# Side-chain replacements in a nanobody modelled against a decarboxylase

The target was 2-oxo-4-hydroxy-4-carboxy-5-ureidoimidazoline decarboxylase from the Terrabacteria group.

Target sequence: MPYSLVELNQLSQEEFTQALGAIFEHTPDIARRTWDDRPFASTADLHAKMVTVVSAMTEAEKLALIQAHPDLGSKAKMAAASVSEQAGAGLDKLSVEEFDRFQYLNRSYREKFDFPFIVAVKNHTKTSILAAFKQRLDNSWETEMQQAVAEICEIARFRLESAIQN

Starting nanobody, numbered sequentially along the chain: QVQLVESGGGLVQSGDSLRLSCTASGRDISTFDMGWYRQAPGKRRELVADIFYSGSTLYADSVKGRFTISRDNTKDTVYLQMNSLKPEDTAVYYCNAFDPRRVKQYWGKGTQVTVSS

A model of the two together, with the target as the first chain:
């Protein structure tokens, strides 16, 4: 059920974390830490303050956040929000050949970077995701770690927009 | 090292057809994924069509039903048959090869396709 900003600004830290703890995949601590920056003037302000918390995280914390995400197109280890987002891009309806290709690319990406490929799928089609996979496989580890965090923050923006009523 | 050479581009009118070819040299590409990308001025390069080493294909929505990718591994060649061309198909078209074992992409220099109305 969506919240208003007025409601969110009046919540205790525990209530706020319950309401928004799933915005970042399996990482409710981001919401808990963001509560200190209340009041929030807009959904965009709340998002920016969450991004500031993420930016201040250690490399180890950022890697844990990245590792909490499922492989693209995978049915394992998926939160309900992640399942819905991937279904919206058509990733739940892959042909056998398409599924095998995505699994293949997931393995290649994991072999190179030792973390999952993350993309904000709401901005994508199957073809644009395939192109993004191949492009990002050419990046350095450091570039991909930063890119993965940026994609996670973009996913969080879409999830906040869905969680907060006008 | 893989070298990719595109051919078949040109200036055509809306509704016309063109066939692009991409010939690879330097390595056996039968186990590579091959593809065609395009880049219009001021835009990002986008995947148009991809053909997996098994022969399976994937198309951008904007070209489905009009474009057909195929491969002939005996000639180390990938084709893009482009039918019912539109002005929005105007771009430089690039051949792409992806080698999964080396985690490496190879690109051609591109061939211009211009579709006038």
């Amino acid at each position: 059920m969506p919240y208003s900003l007025v409601e969110l600004n009046q919540l205790s830290q525990e209530e706020f974390t319950q309401a928004l703890g799933a915005i970042f995949e399996h990482t409710p601590d981001i919401a808990r830490r963001t509560w200190d920056d209340r009041p929030f003037a807009s959904t965009a302000d709340l998002h920016a303050k969450m991004v500031t918390v993420v930016s201040a995280m250690t490399e180890a914390e950022k890697l844990a956040l990245i590792q909490a995400h499922p492989d693209l197109g995978s049915k394992a280890k998926m939160a309900a929000a992640s399942v819905s987002e991937q279904a919206g891009a058509g990733l739940d309806k892959l042909s056998v050949e398409e599924f095998d290709r995505f699994q293949y690319l997931n393995r290649s990406y994991r072999e190179k970077f030792d973390f999952p490929f993350i993309v904000a799928v709401k901005n994508h089609t199957k073809t644009s995701i395939l192109a993004a996979f191949k492009q990002r496989l050419d990046n350095s580890w450091e570039t991909e770690m930063q890119q993965a965090v940026a994609e996670i923050c973009e996913i969080a923006r879409f999830r906040l927009e869905s969680a907060i009523q006008n | 090292q893989v070298q990719l050479v595109e051919s078949g581009g040109g200036l055509v009118q809306s509704g016309d057809s063109l066939r692009l070819s991409c010939t690879a040299s330097g390595r056996d590409i039968s186990t590579f994924d091959m593809g065609w990308y395009r880049q219009a001025p001021g835009k990002r390069r986008e995947l148009v069509a991809d053909i997996f080493y098994s022969g399976s294909t994937l198309y951008a929505d904007s070209v489905k039903g009009r474009f057909t990718i195929s491969r002939d591994n005996t000639k180390d060649t990938v084709y893009l048959q482009m039918n019912s061309l539109k002005p929005e198909d105007t771009a430089v078209y690039y051949c792409n090869a992806f080698d999964p074992r080396r985690v490496k992409q190879y690109w051609g220099k591109g061939t211009q396709v211009t579709v006038s109305s």

All structures and binding outcomes reported here were computed, and none was measured.

## 1. F32->V, T57->P, V103->G

Predicted affinity for the F32->V, T57->P, V103->G mutant went up relative to the starting design. Binder positions 32 and 57 made no stable contact before or after. In CDR3, V103 had rested against target L137, which glycine only grazed. Binder N96 gained a hydrogen bond to target K134 and binder K104 a salt bridge to target D138, while binder Q105 lost its bond to the target K134 backbone. Glycine may have let the loop settle differently, although its contribution was not isolated. This mutant became the incumbent, the design to beat.

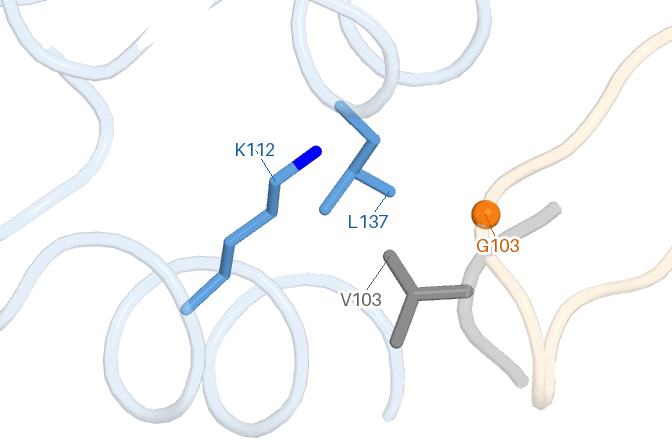
Binder V103->G near target K112 and L137, with the old side chain gray, the new one orange and target residues blue. Only one of the repeated predictions is pictured each time, with dashes for its possible hydrogen bonds; only those that persist from model to model count as bonds in the text.

## 2. Y53->W, L58->M

Versus the incumbent, the mutant with Y53->W and L58->M in CDR2 was predicted to bind better. Neither aromatic residue at position 53 engaged the target steadily. M58 kept leucine's contacts with target E98, K126, T127 and L130 and also reached F102, perhaps because its flexible chain suited this partly nonpolar patch. Binder K64 came close to the like-charged target K126. Both replacements were carried forward.

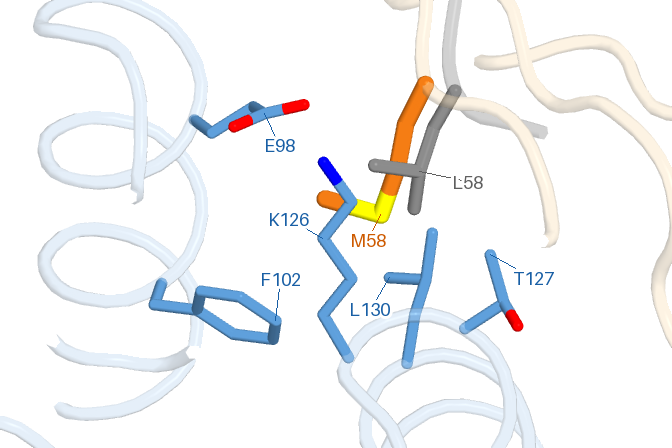
Binder L58->M among target E98, F102, K126, T127 and L130.

## 3. D33->L, P100->K

The binder bearing D33->L and P100->K was predicted to stick to the target far worse than the incumbent, and could not be placed reliably. D33 in CDR1 had formed a salt bridge with target R101, and P100 in CDR3 had lain against target Y104. Removing an acid and adding a flexible cation near a basic surface may have been costly. The incumbent stood.

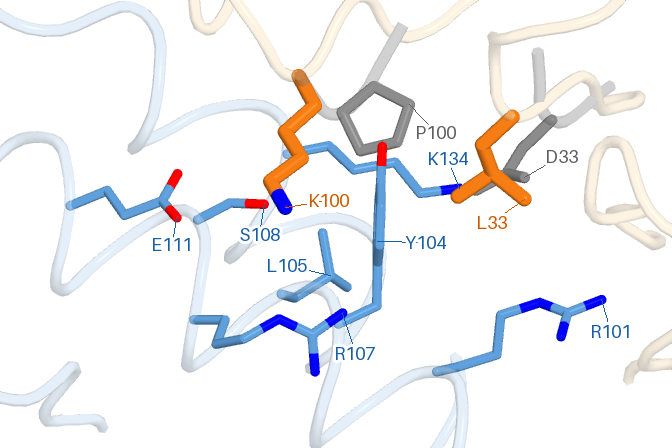
Binder P100->K and D33->L, with target residues including R101, Y104 and K134.

## 4. N96->S, F98->L, G103->Q

The computed verdict on N96->S, F98->L and G103->Q, all in CDR3, was reduced binding. The shorter S96 lost the hydrogen bond to target K134. F98 had covered target L105, K134 and L137, whereas leucine reached only K134. Q103 bonded to the backbone of target S108 and touched K112, but this apparently did not compensate. None was kept.

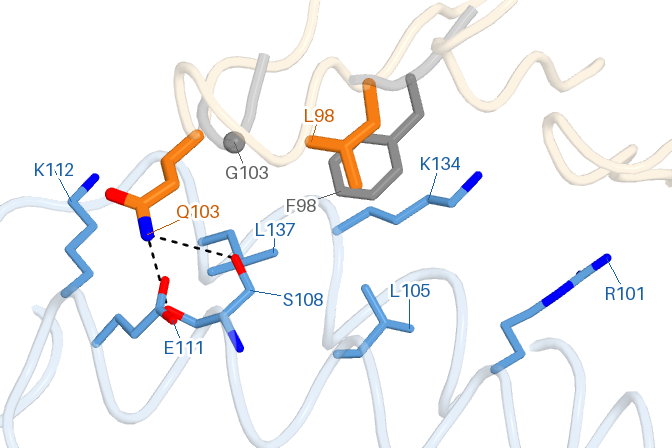
Binder G103->Q and F98->L, with target residues including L105, S108, K112, K134 and L137.

## 5. D33->Y, S56->R, F98->R

The D33->Y, S56->R, F98->R mutant, set against the incumbent, was a far weaker predicted binder, with no dependable docking arrangement. It gave up the acid paired with target R101, the small serine beside target E97 and the ring against target L105, K134 and L137. Arginine at 98 plausibly suited neither the leucines nor the lysine, though any of the replacements could have contributed. The mutant was discarded.

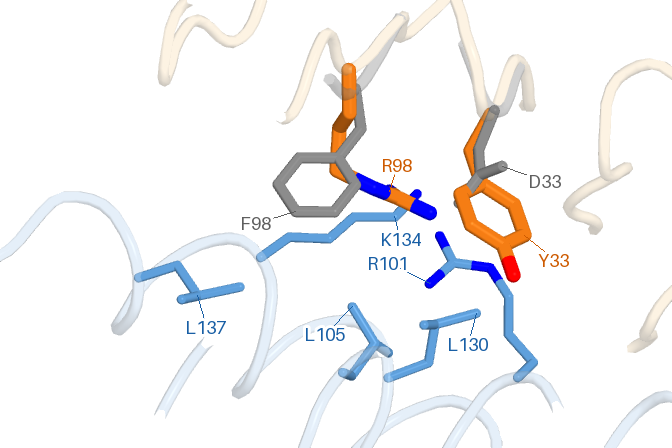
Binder D33->Y and F98->R laid onto the incumbent's pose, near target R101, L105, L130, K134 and L137.

## 6. R101->E, Q105->L

Modelled with the target, the mutant carrying R101->E and Q105->L in CDR3 appeared a far weaker binder. Binder R101 had only brushed target Y104, and glutamate made no lasting contact. Binder L105 lay against target K134, as glutamine had. These local differences explained little, but the whole pose shifted. Binder framework residues Y37 and R45 gained contacts with target K134 and Q135, while binder L47, S56 and M58 left target L130, E97 and F102, respectively. The incumbent was retained.

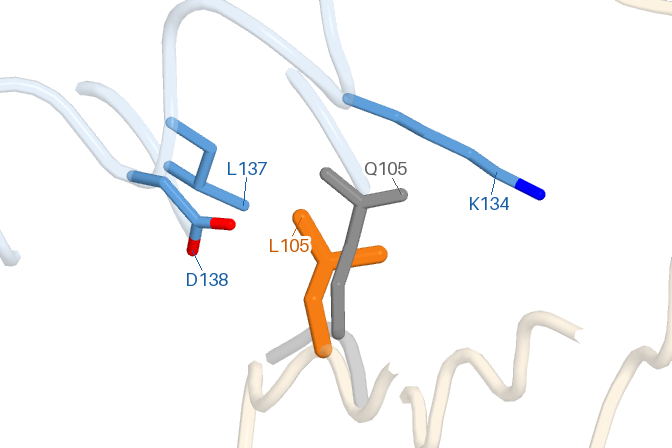
Binder Q105->L near target K134, L137 and D138, with the old binder laid onto the new pose.

## 7. D50->E, N96->Y, P100->W

Predicted affinity for the D50->E, N96->Y, P100->W mutant fell sharply. E50 in CDR2 preserved the salt bridge to target K134 but not the contact with L130, and Y96 lost the hydrogen bond to that lysine. W100 spread beyond target Y104 to R101, L105 and K134. Despite new hydrogen bonds to target E97, binder L47 and M58 lost their contacts with target L130 and F102, suggesting that the added bulk disturbed the fit. All were dropped.

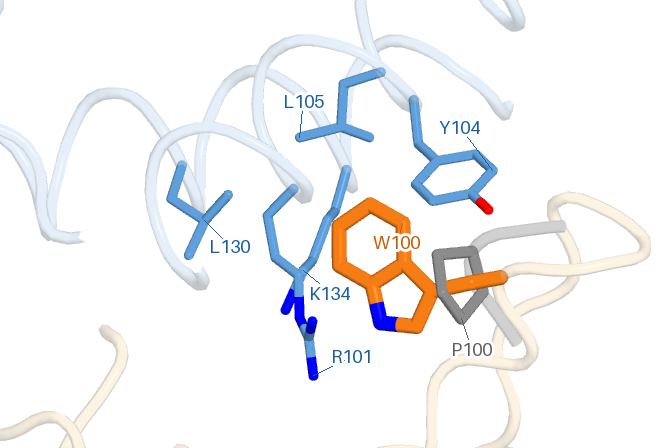
Binder P100->W near target R101, Y104, L105 and K134, with the old binder laid onto the new pose.

## 8. F52->S, G103->L, Q105->A

Versus the incumbent, the F52->S, G103->L, Q105->A mutant was predicted to bind worse. S52 still touched target R101, with less surface to offer than a ring, and L103 reached target K112 and L137. Binder A105 no longer met target K134, which also lost its hydrogen bond from binder N96 but gained a salt bridge from binder D33. The thinner packing may have outweighed these gains, and the incumbent stayed.

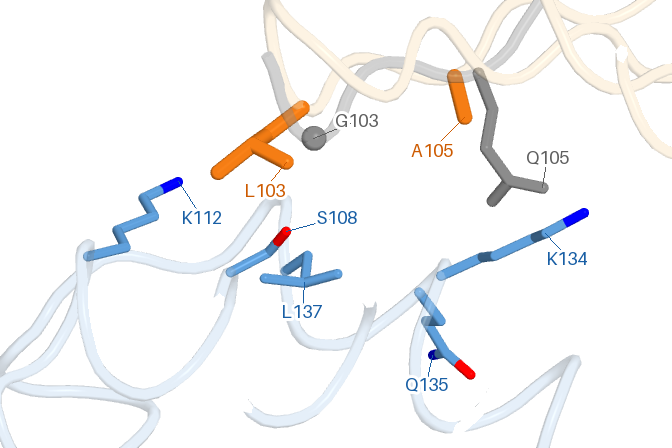
Binder G103->L and Q105->A, with target residues including K112, K134 and L137.

## 9. D50->G, F52->A

The binder bearing D50->G and F52->A was predicted to hold the target far less well than the incumbent, and its placement was uncertain. D50 had paired with target K134 and touched L130, while F52 had leaned on target R101. Truncating both probably stripped charge pairing and packing from CDR2 together. Neither was adopted.

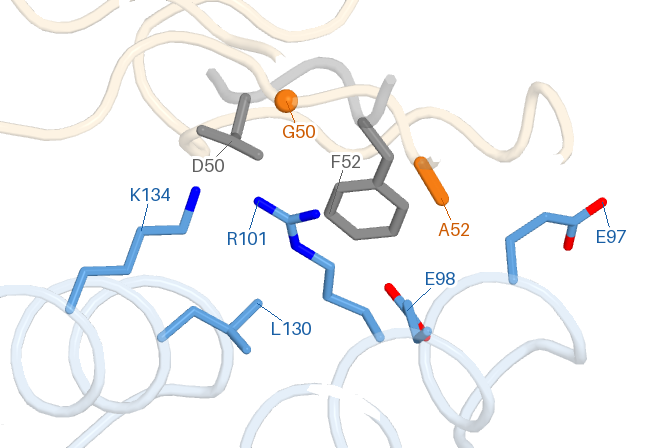
Binder D50->G and F52->A, with target residues including R101, L130 and K134.

## 10. D33->F, S54->T, M58->L

The computed verdict on D33->F, S54->T and M58->L was improved binding. F33 exchanged the salt bridge with target R101 for packing against R101, L105 and L130; a ring can cover both leucines and an arginine's hydrocarbon stem. The restored L58 kept methionine's partners and added target R101, while position 54 still made no stable contact. Binder F52 reached target D100, binder W53 met target Y104, and binder S56 bonded to the target E97 backbone. The gain may have reflected this broader fit, and the mutant became the incumbent.

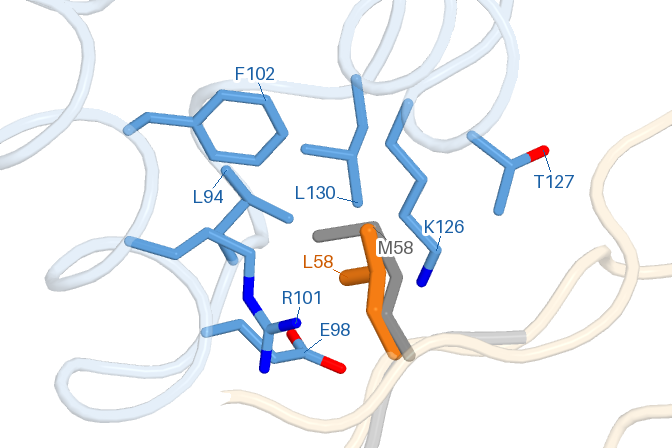
Binder M58->L among target residues including E98, R101, F102, K126, T127 and L130.

## 11. F33->Y, L58->V, G103->F

The F33->Y, L58->V, G103->F mutant, set against the incumbent, was a much weaker binder in the model. Y33 bonded to the target R101 backbone but lost target L130. V58 retained only target R101 and T127, seemingly too short to fill leucine's site. F103 contacted target S108, K112 and L137, yet binder D50 lost a salt bridge to target R101 and binder S56 its bond to target E97. The mutant was set aside.

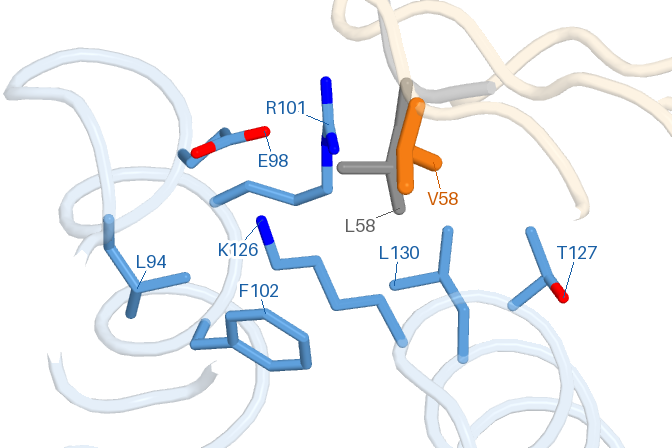
Binder L58->V, with target residues including R101, F102, T127 and L130.

## 12. L58->D, Q105->D

Modelled with the target, the L58->D, Q105->D mutant appeared far weaker as a binder and adopted no trustworthy pose. Aspartate at 58 put a charge where leucine had met target F102, L130 and the acidic E98, a likely penalty. Binder Q105 had lain along target K134, and an acid there could have been repelled by nearby target D138. The incumbent was unchanged.

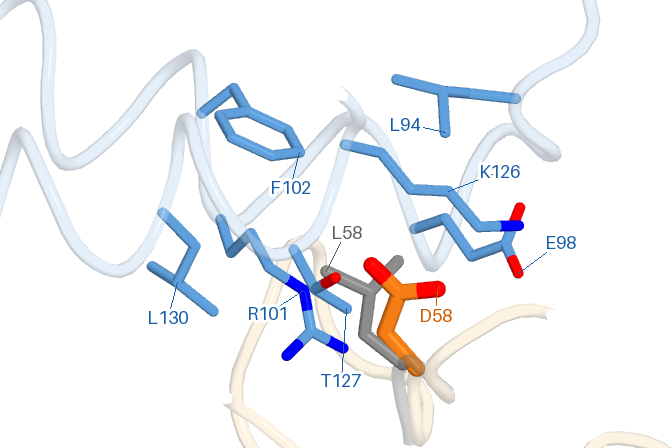
Binder L58->D laid onto the incumbent's pose, near target residues including E98, F102 and L130.

## 13. S56->Y, P57->Q

Predicted affinity for the S56->Y, P57->Q mutant dropped steeply. S56 had hydrogen-bonded to the target E97 backbone and, through its own backbone, to target R101. Tyrosine lost those bonds, instead lying against target E97 and E98 and bonding to the latter. Q57 lacked even proline's faint contacts. Binder Y37, D50 and F52 also lost their links to target A131, R101 and D100, respectively, suggesting that this CDR2 segment no longer seated closely. Neither replacement was kept.

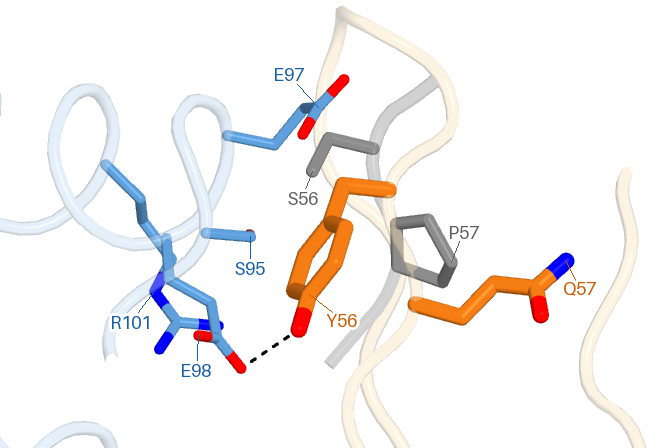
Binder S56->Y and P57->Q near target S95, E97, E98 and R101.

## 14. L58->V, F98->Y, G103->N

Versus the incumbent, the L58->V, F98->Y, G103->N mutant was predicted to bind far worse, and no reliable complex emerged. Valine again shortened the side chain facing target F102 and L130. Tyrosine added a hydroxyl to the ring that had met target K134 and L137, and asparagine removed glycine's backbone freedom. Their effects could not be separated, and the incumbent remained.

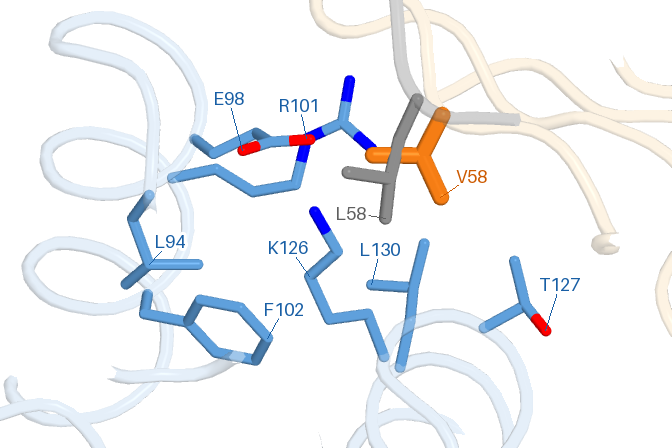
Binder L58->V, with target residues including E98, F102, K126 and L130.

## 15. F33->D, F52->S, P57->T

The binder bearing F33->D, F52->S and P57->T was predicted to stick less well than the incumbent. D33 recovered the salt bridge to target R101 but surrendered target L105 and L130. S52 only skimmed target R101, where phenylalanine had also covered D100 and Y104, and T57 remained marginal. Binder W53 left target Y104, and binder S56 lost its hydrogen bonds. The ion pair apparently could not substitute for the aromatic packing, and the mutant was not retained.

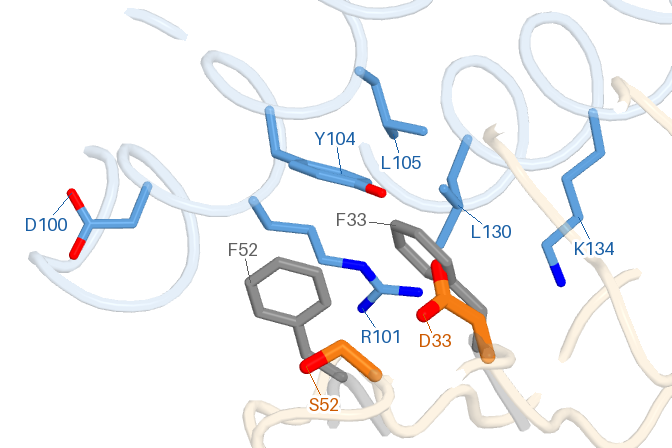
Binder F33->D and F52->S, with target residues including D100, R101, Y104, L105 and L130.

## 16. L58->W, P100->H, G103->R

The computed verdict on L58->W, P100->H and G103->R was greatly reduced binding. W58 kept leucine's partners and hydrogen-bonded to target T127, H100 bonded to target Y104, and R103 paired with target E111. However, binder D50 lost target L130, binder W53 lost target Y104, and binder S56 lost its bond to target E97. The larger side chains may have displaced CDR2, though the contacts alone did not explain so large a decline. The incumbent was kept.

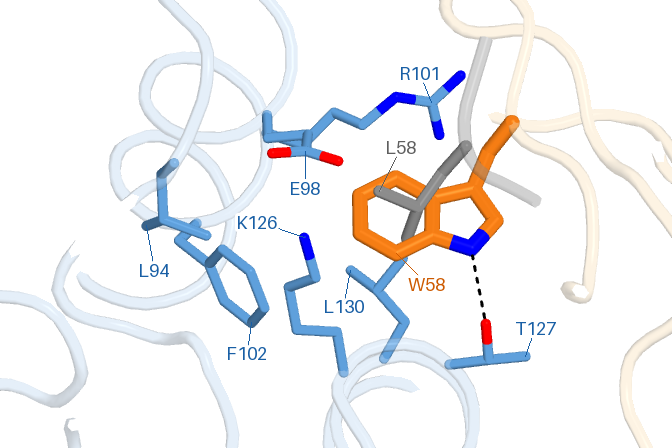
Binder L58->W among target residues including E98, R101, F102, T127 and L130.

## Final design and target preferences

The best design was mutant 10, which was predicted to bind far better than the start and had a confidently modelled interface. It carried F32->V, D33->F, Y53->W, S54->T, T57->P and V103->G.

Final sequence: QVQLVESGGGLVQSGDSLRLSCTASGRDISTVFMGWYRQAPGKRRELVADIFWTGSPLYADSVKGRFTISRDNTKDTVYLQMNSLKPEDTAVYYCNAFDPRRGKQYWGKGTQVTVSS

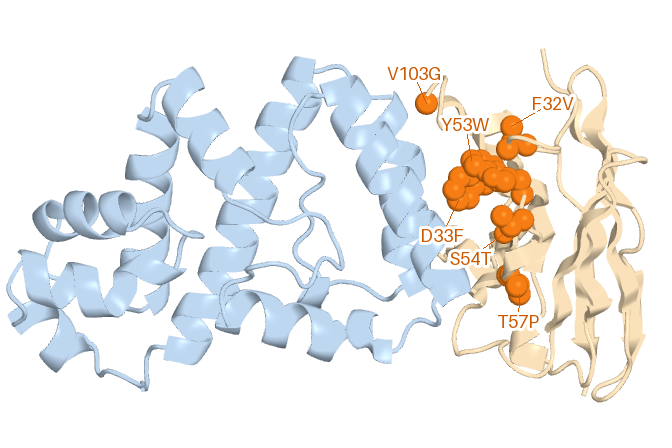
The final complex, with the target pale blue, the binder pale orange and side chains that differ from the start shown as orange spheres.

Because replacements always came in groups, the preferences at single positions were inferences. The predictions favored nonpolar coverage of the helical target surface around R101, F102, Y104, L105 and L130. This came from aromatic binder residues F33, F52 and W53, a compact P100, and leucine or methionine at 58. Framework Y37 and L47 extended the coverage to target A131 and T127.

Around that packing, the predictions favored a short acid at binder 50 to pair with target R101 and K134, and a small serine at 56 beside target E97. In CDR3, binder N96, F98 and Q105 engaged target K134, F98 also covered target L137, and binder K104 paired with target D138. Glycine was preferred at 103, although it hardly contacted the target.

The predictions disfavored mutants with valine, aspartate or tryptophan at binder 58, leucine or tyrosine at 33, small residues at 52, bulk at 56 or 100, or replacements of D50, N96, F98, G103 or Q105. New contacts generally brought no predicted benefit when existing packing and hydrogen bonds were lost with them.